The target is a TIM barrel protein from Alteromonadaceae, possibly one domain of a longer chain: MFTLSSNLEYMFKEAGDKLEDRIAAAAQAGITHVEIFSMEGRDLQAVANALSTHNVTLQSMLVDPRTMLVLRDTHEQFLANVRATAEQAIALGCKHLVCGSGTGAPFLPRAASLDIVCEAIDKAADIAKEKGLTLLLEAVNTRVDHPGVFFSNTSDTFYIANKLNRPEVKVLYDLYHSAAENEDVVSTLHTIAGQIGHIQIADFPGRGEPGAGELNWPELLNHISNTGYSGPIGVECYPTKASTVEALSYIRSLTQ

The starting binder is a 118-residue nanobody, numbered sequentially rather than by an antibody scheme: EVQLVESGGGLVQPGGSLRLSCTASGMTSSRFNMGWYRQAPGNQRELAATINYGDIISYADSVKGRFTISRDKNTVYLQMNSLKPEDTAVYYCHLDDLDYGRRSKGYWGQGTQVTVSS

The site is mostly loops, with helical K13 and E14 alongside. The binder's CDR1 and CDR2 meet the target's D145, P205, G206, Y238 and T240, while CDR3 reaches the target's K13, S38 and Y238. The framework also participates, notably against target residues 240–242. All structures and binding effects here are computed, not measured. Each candidate is built from, and compared with, the best design so far, called the incumbent.

N52->V, in CDR2, is predicted to impair binding severely. The asparagine hydrogen-bonds to the backbone of the target's G206, which valine's hydrocarbon side chain cannot do. Losing that polar group may be the cause, although the candidate has no reliable pose to confirm it.

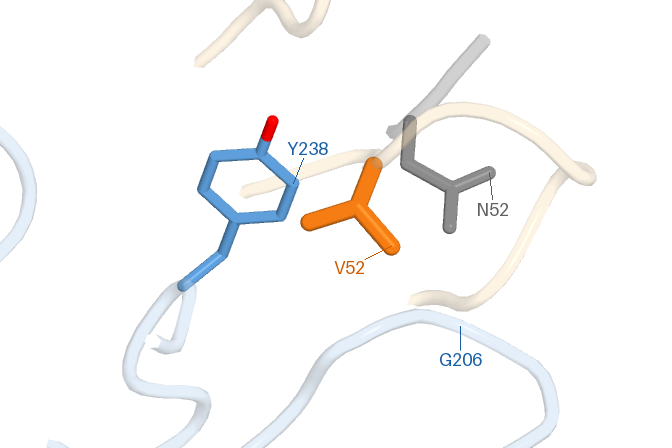
N52->V near the target's G206 and Y238, with the old side chain gray, the new one orange and target residues blue. In every panel, a dashed line is a polar contact in that particular model; only those that persist from model to model count as bonds in the text.

D96->W, in CDR3, is predicted to destabilize the complex greatly. The aspartate forms a salt bridge with the target's K13. Tryptophan removes the charge and adds a bulky ring, and either change could explain why the binder no longer docks convincingly.

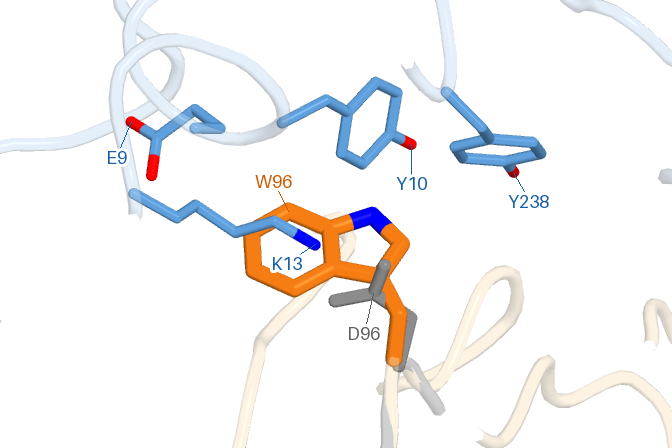
D96->W overlaid on the incumbent's pose, near the target's E9, Y10, K13 and Y238.

With Y59->L in CDR2, binding is predicted to weaken. The tyrosine only grazes the target's T240, and the leucine version's placement is uncertain, so contacts do not explain the loss.

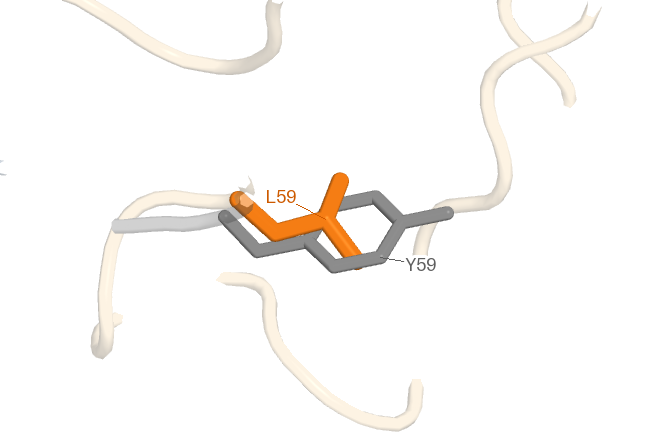
Y59->L, with no target residue close enough to be drawn.

L98->S, in CDR3, is predicted to impair binding sharply. Leucine rests against the ring of the target's Y238, whereas small, polar serine offers little surface for such packing. No dependable pose emerges, so this explanation is an inference.

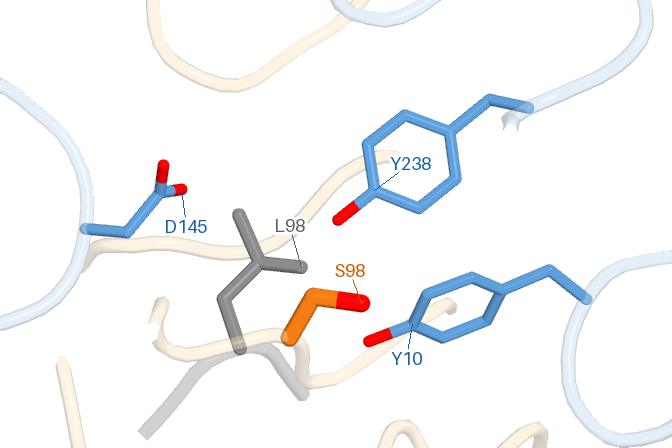
L98->S overlaid on the incumbent's pose, near the target's Y10, D145 and Y238.

For R31->I in CDR1, the prediction is a much less stable complex. Arginine donates a hydrogen bond to the backbone of the target's D145. Isoleucine's shorter, nonpolar side chain cannot, and may suit this acidic spot poorly, though its position is unresolved.

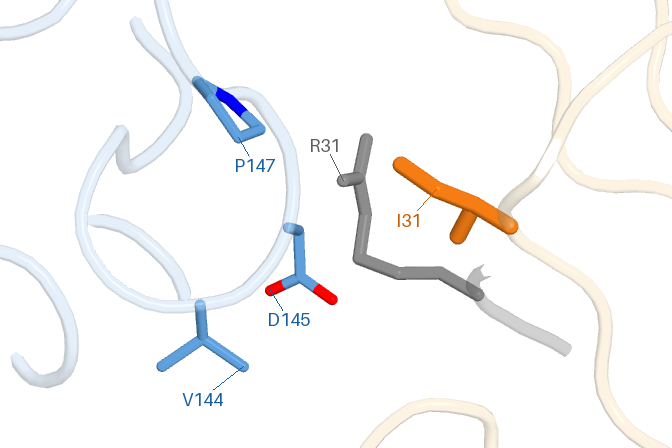
R31->I beside the target's V144, D145 and P147.

R103->S, in CDR3, is predicted to weaken binding greatly. The arginine lies against the target's S38, in a loop that also carries acidic E40. Serine gives up both reach and positive charge, and without a trustworthy pose the two cannot be separated.

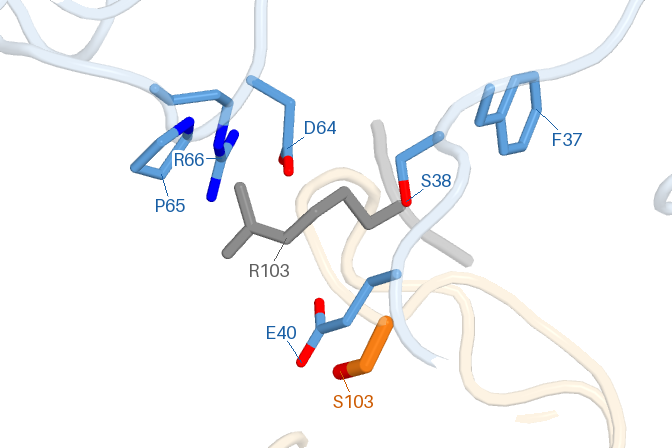
R103->S overlaid on the incumbent's pose, near the target's F37, S38, E40 and D64.

R102->F + R103->F is predicted to destabilize the complex severely. In the incumbent, R102 brushes the target's F37 and R66, and R103 contacts the target's S38. Two phenylalanines strip two charges from CDR3 and leave the docking uncertain. Neither can be blamed individually.

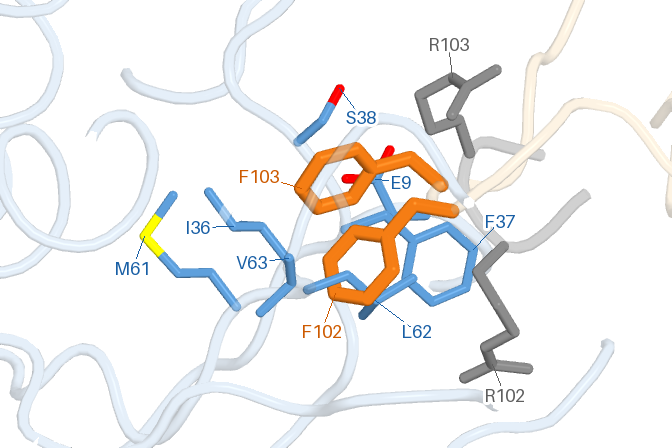
R102->F + R103->F overlaid on the incumbent's pose, near the target's E9, F37 and S38.

S58->T, in CDR2, is predicted to impair binding substantially. Serine sits against the target's T240, and threonine keeps the hydroxyl while adding just a methyl group. Space may be tight here, but there is no reliable pose in which to see a clash.

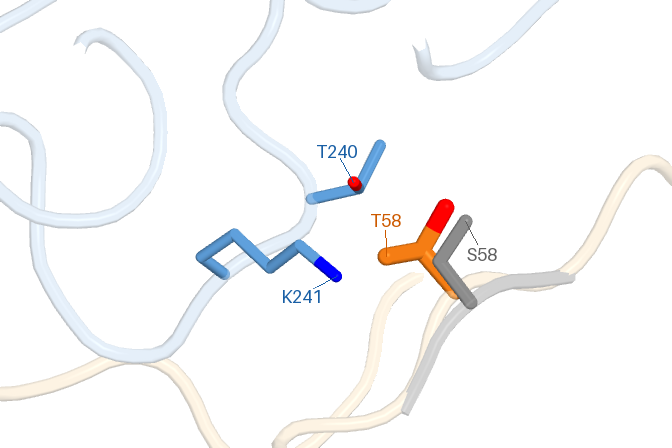
S58->T overlaid on the incumbent's pose, beside the target's T240 and K241.

R103->Y is predicted to destabilize the complex, though less than serine does. Tyrosine may replace some of arginine's bulk against the target's S38, but it cannot supply the charge, and its placement is uncertain. The starting design remains the incumbent.

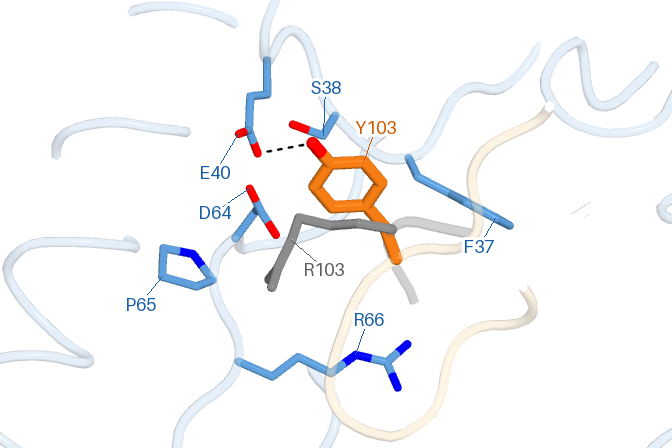
R103->Y near the target's F37, S38, E40 and D64.

I56->T, in CDR2, is predicted to improve binding. Isoleucine leans on the target's P205, while threonine settles against neighboring G206. A smaller, more polar side chain plausibly suits the exposed backbone of a glycine. Elsewhere, the binder's R45 loses its contact with the target's E14. This candidate becomes the incumbent.

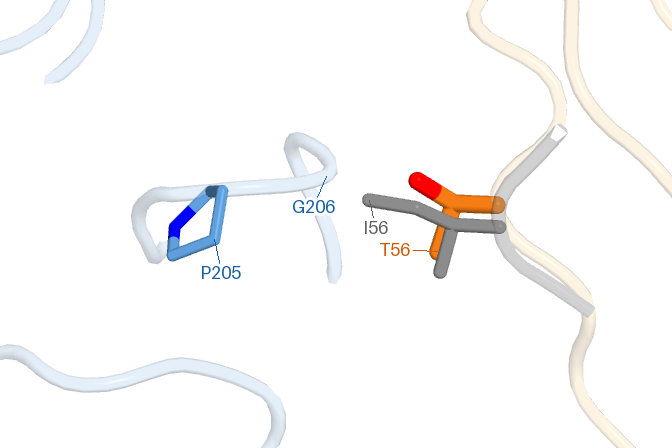
I56->T beside the target's P205 and G206.

N52->T + S104->V is predicted to stabilize the complex greatly. Binder position 52 trades its hydrogen bond to the target's G206 for packing against Y238. In CDR3, S104 only skims the target's E9, Y10 and F37, whereas valine packs against all three and hydrogen-bonds to E9 through its backbone. Valine's nonpolar branches seem well suited to the two aromatic rings, but the substitutions arrive together, so neither earns sole credit.

Threonine is shaped like the valine tried earlier at 52, hinting that polarity matters there more than the particular bond to G206. The binder's R31 also loses its packing and salt bridge with the target's D145, and L98 leaves the target's Y238, so those contacts are dispensable in this design. Both substitutions join T56 in the new incumbent.

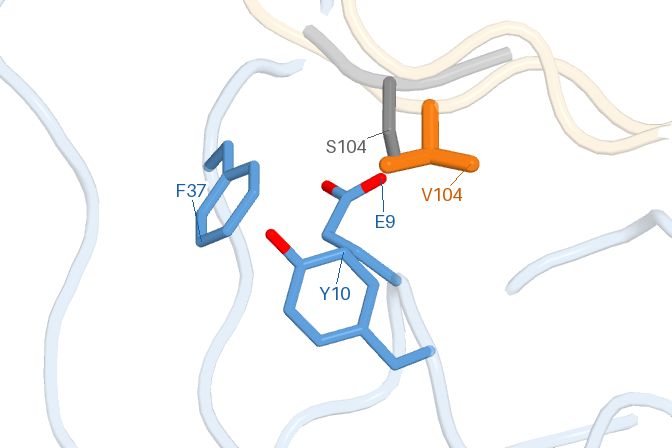
S104->V against the target's E9, Y10 and F37.

G101->R + R103->Y, both in CDR3, is predicted to impair binding heavily. The incumbent's R103 now hydrogen-bonds to the backbone of the target's E40 and packs against E40 and R42, despite sharing R42's charge. Tyrosine contacts the target's S38 and E40 but loses the hydrogen bond. The new R101 only brushes the target's E40 and D64, much as glycine brushed E40, so it apparently offers little compensation.

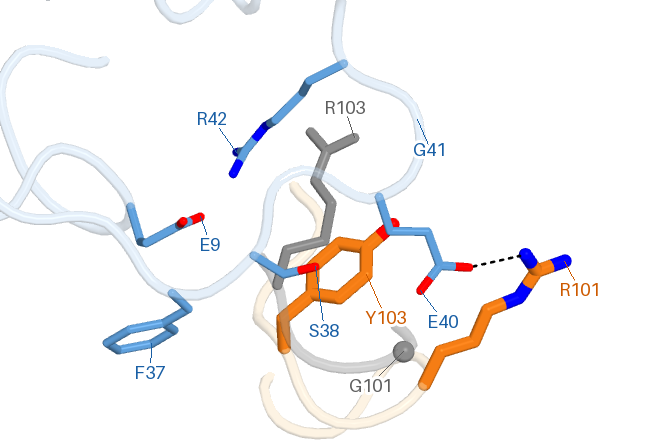
G101->R + R103->Y near the target's F37, S38, E40 and R42.

With V104->L, the complex is predicted to become far less stable. Valine nestles against the target's E9, Y10 and F37, while the leucine version finds no convincing pose. Leucine is also hydrophobic but longer and branched farther out, which suggests that shape matters here.

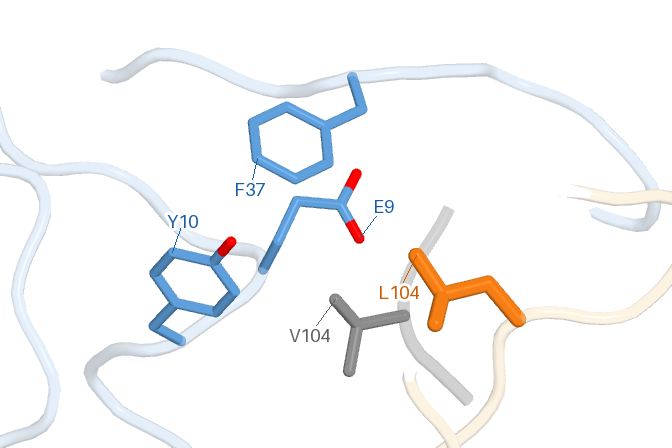
V104->L overlaid on the incumbent's pose, beside the target's E9, Y10 and F37.

N33->S + R103->K is predicted to weaken binding drastically. N33, in CDR1, by now only grazes the target's Y238, while R103 holds the backbone of the target's E40. Lysine keeps the charge but lacks arginine's flat, hydrogen-bonding guanidinium group. That could matter, but the pose is unreliable and S33 may share the blame.

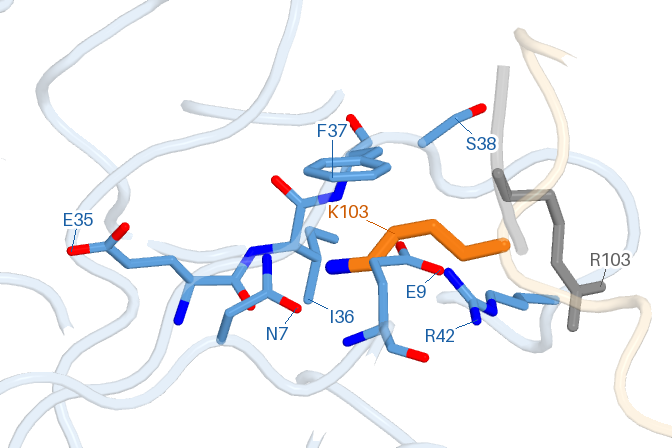
R103->K overlaid on the incumbent's pose, near the target's E9, F37, S38 and R42.

G106->S, in CDR3, is predicted to improve binding. Glycine lies just within reach of the target's D17, and serine lightly touches K13, D17 and R22. A small polar group suits these charged neighbors and may stiffen the loop, but such faint contacts do not really explain the gain. S106 is carried into the new incumbent.

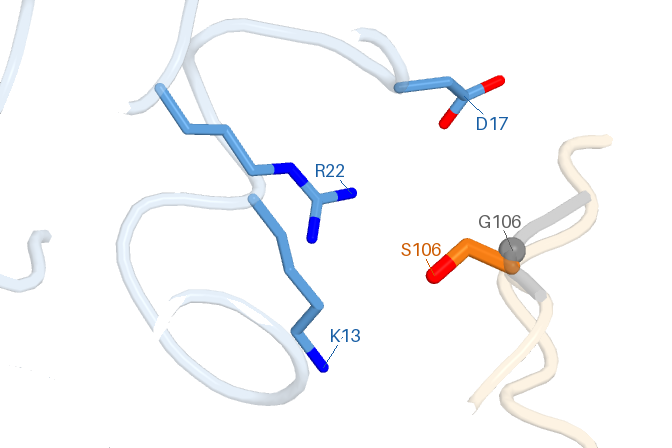
G106->S near the target's K13, D17 and R22.

G101->F + R103->Y is predicted to destabilize the complex strongly. Phenylalanine packs against the target's R66, which glycine only approaches, and tyrosine contacts the target's F37, S38 and E40. However, R103's hydrogen bond to E40 and contact with R42 disappear, and the binder's V104 stops packing against the target's E9. The added aromatic contacts apparently do not repay these losses, and the incumbent stands.

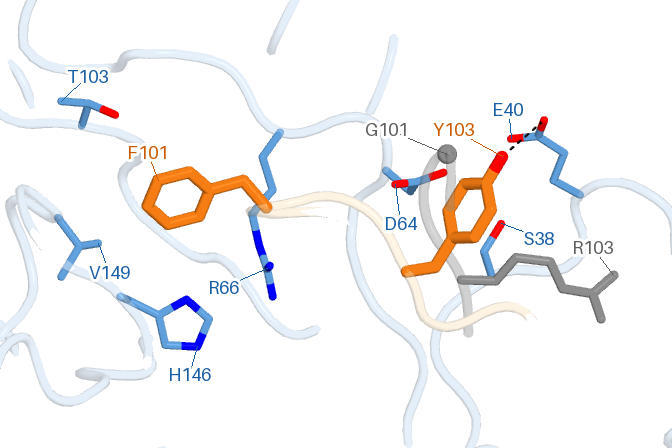
G101->F + R103->Y near the target's S38, E40, D64 and R66.

The best design overall carries N52->T + I56->T + S104->V + G106->S. It has a confidently modelled interface and is predicted to bind far better than the start: EVQLVESGGGLVQPGGSLRLSCTASGMTSSRFNMGWYRQAPGNQRELAATITYGDTISYADSVKGRFTISRDKNTVYLQMNSLKPEDTAVYYCHLDDLDYGRRVKSYWGQGTQVTVSS

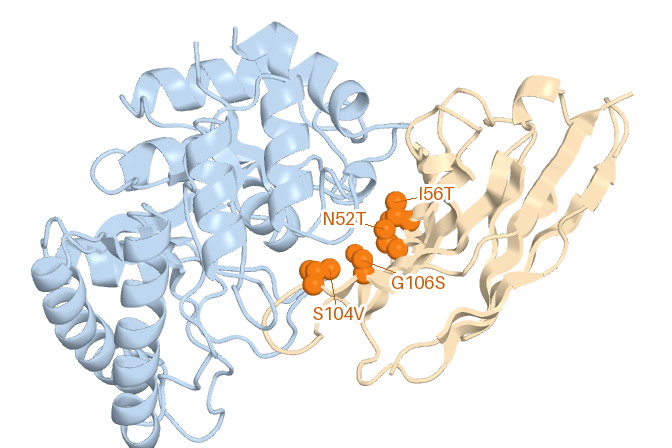
The whole final complex, with the target pale blue, the binder pale orange and side chains that differ from the start as orange spheres.

The predictions favor a CDR3 that combines charge with a closely fitted hydrophobic contact. They favor aspartate at binder position 96 for the target's K13, and valine at 104 for the target's E9, Y10 and F37. Arginine at 102 forms salt bridges with the target's E40 and D64 in the final model, while arginine at 103 bonds to E40's backbone. Serine is preferred to glycine at 106.

In CDR2, the predictions favor small polar side chains: T52 against the target's Y238, T56 against G206 and S58 against T240. The framework contacts go untested, but in the final model the binder's L47 packs along target residues 240–242 and bonds backbone to backbone with A242. The binder's D61 pairs with the target's K241, and its W108 hydrogen-bonds to the target's D17.

The predictions argue against replacing the binder's R103, removing the charge at 96, putting valine at 52, or enlarging 58 or 104 even by one carbon. Bulky residues at 101 are tested only alongside Y103, so their own effect is unknown. R31, Y59 and L98 are best retained, since the one substitution tried at each is predicted to impair binding.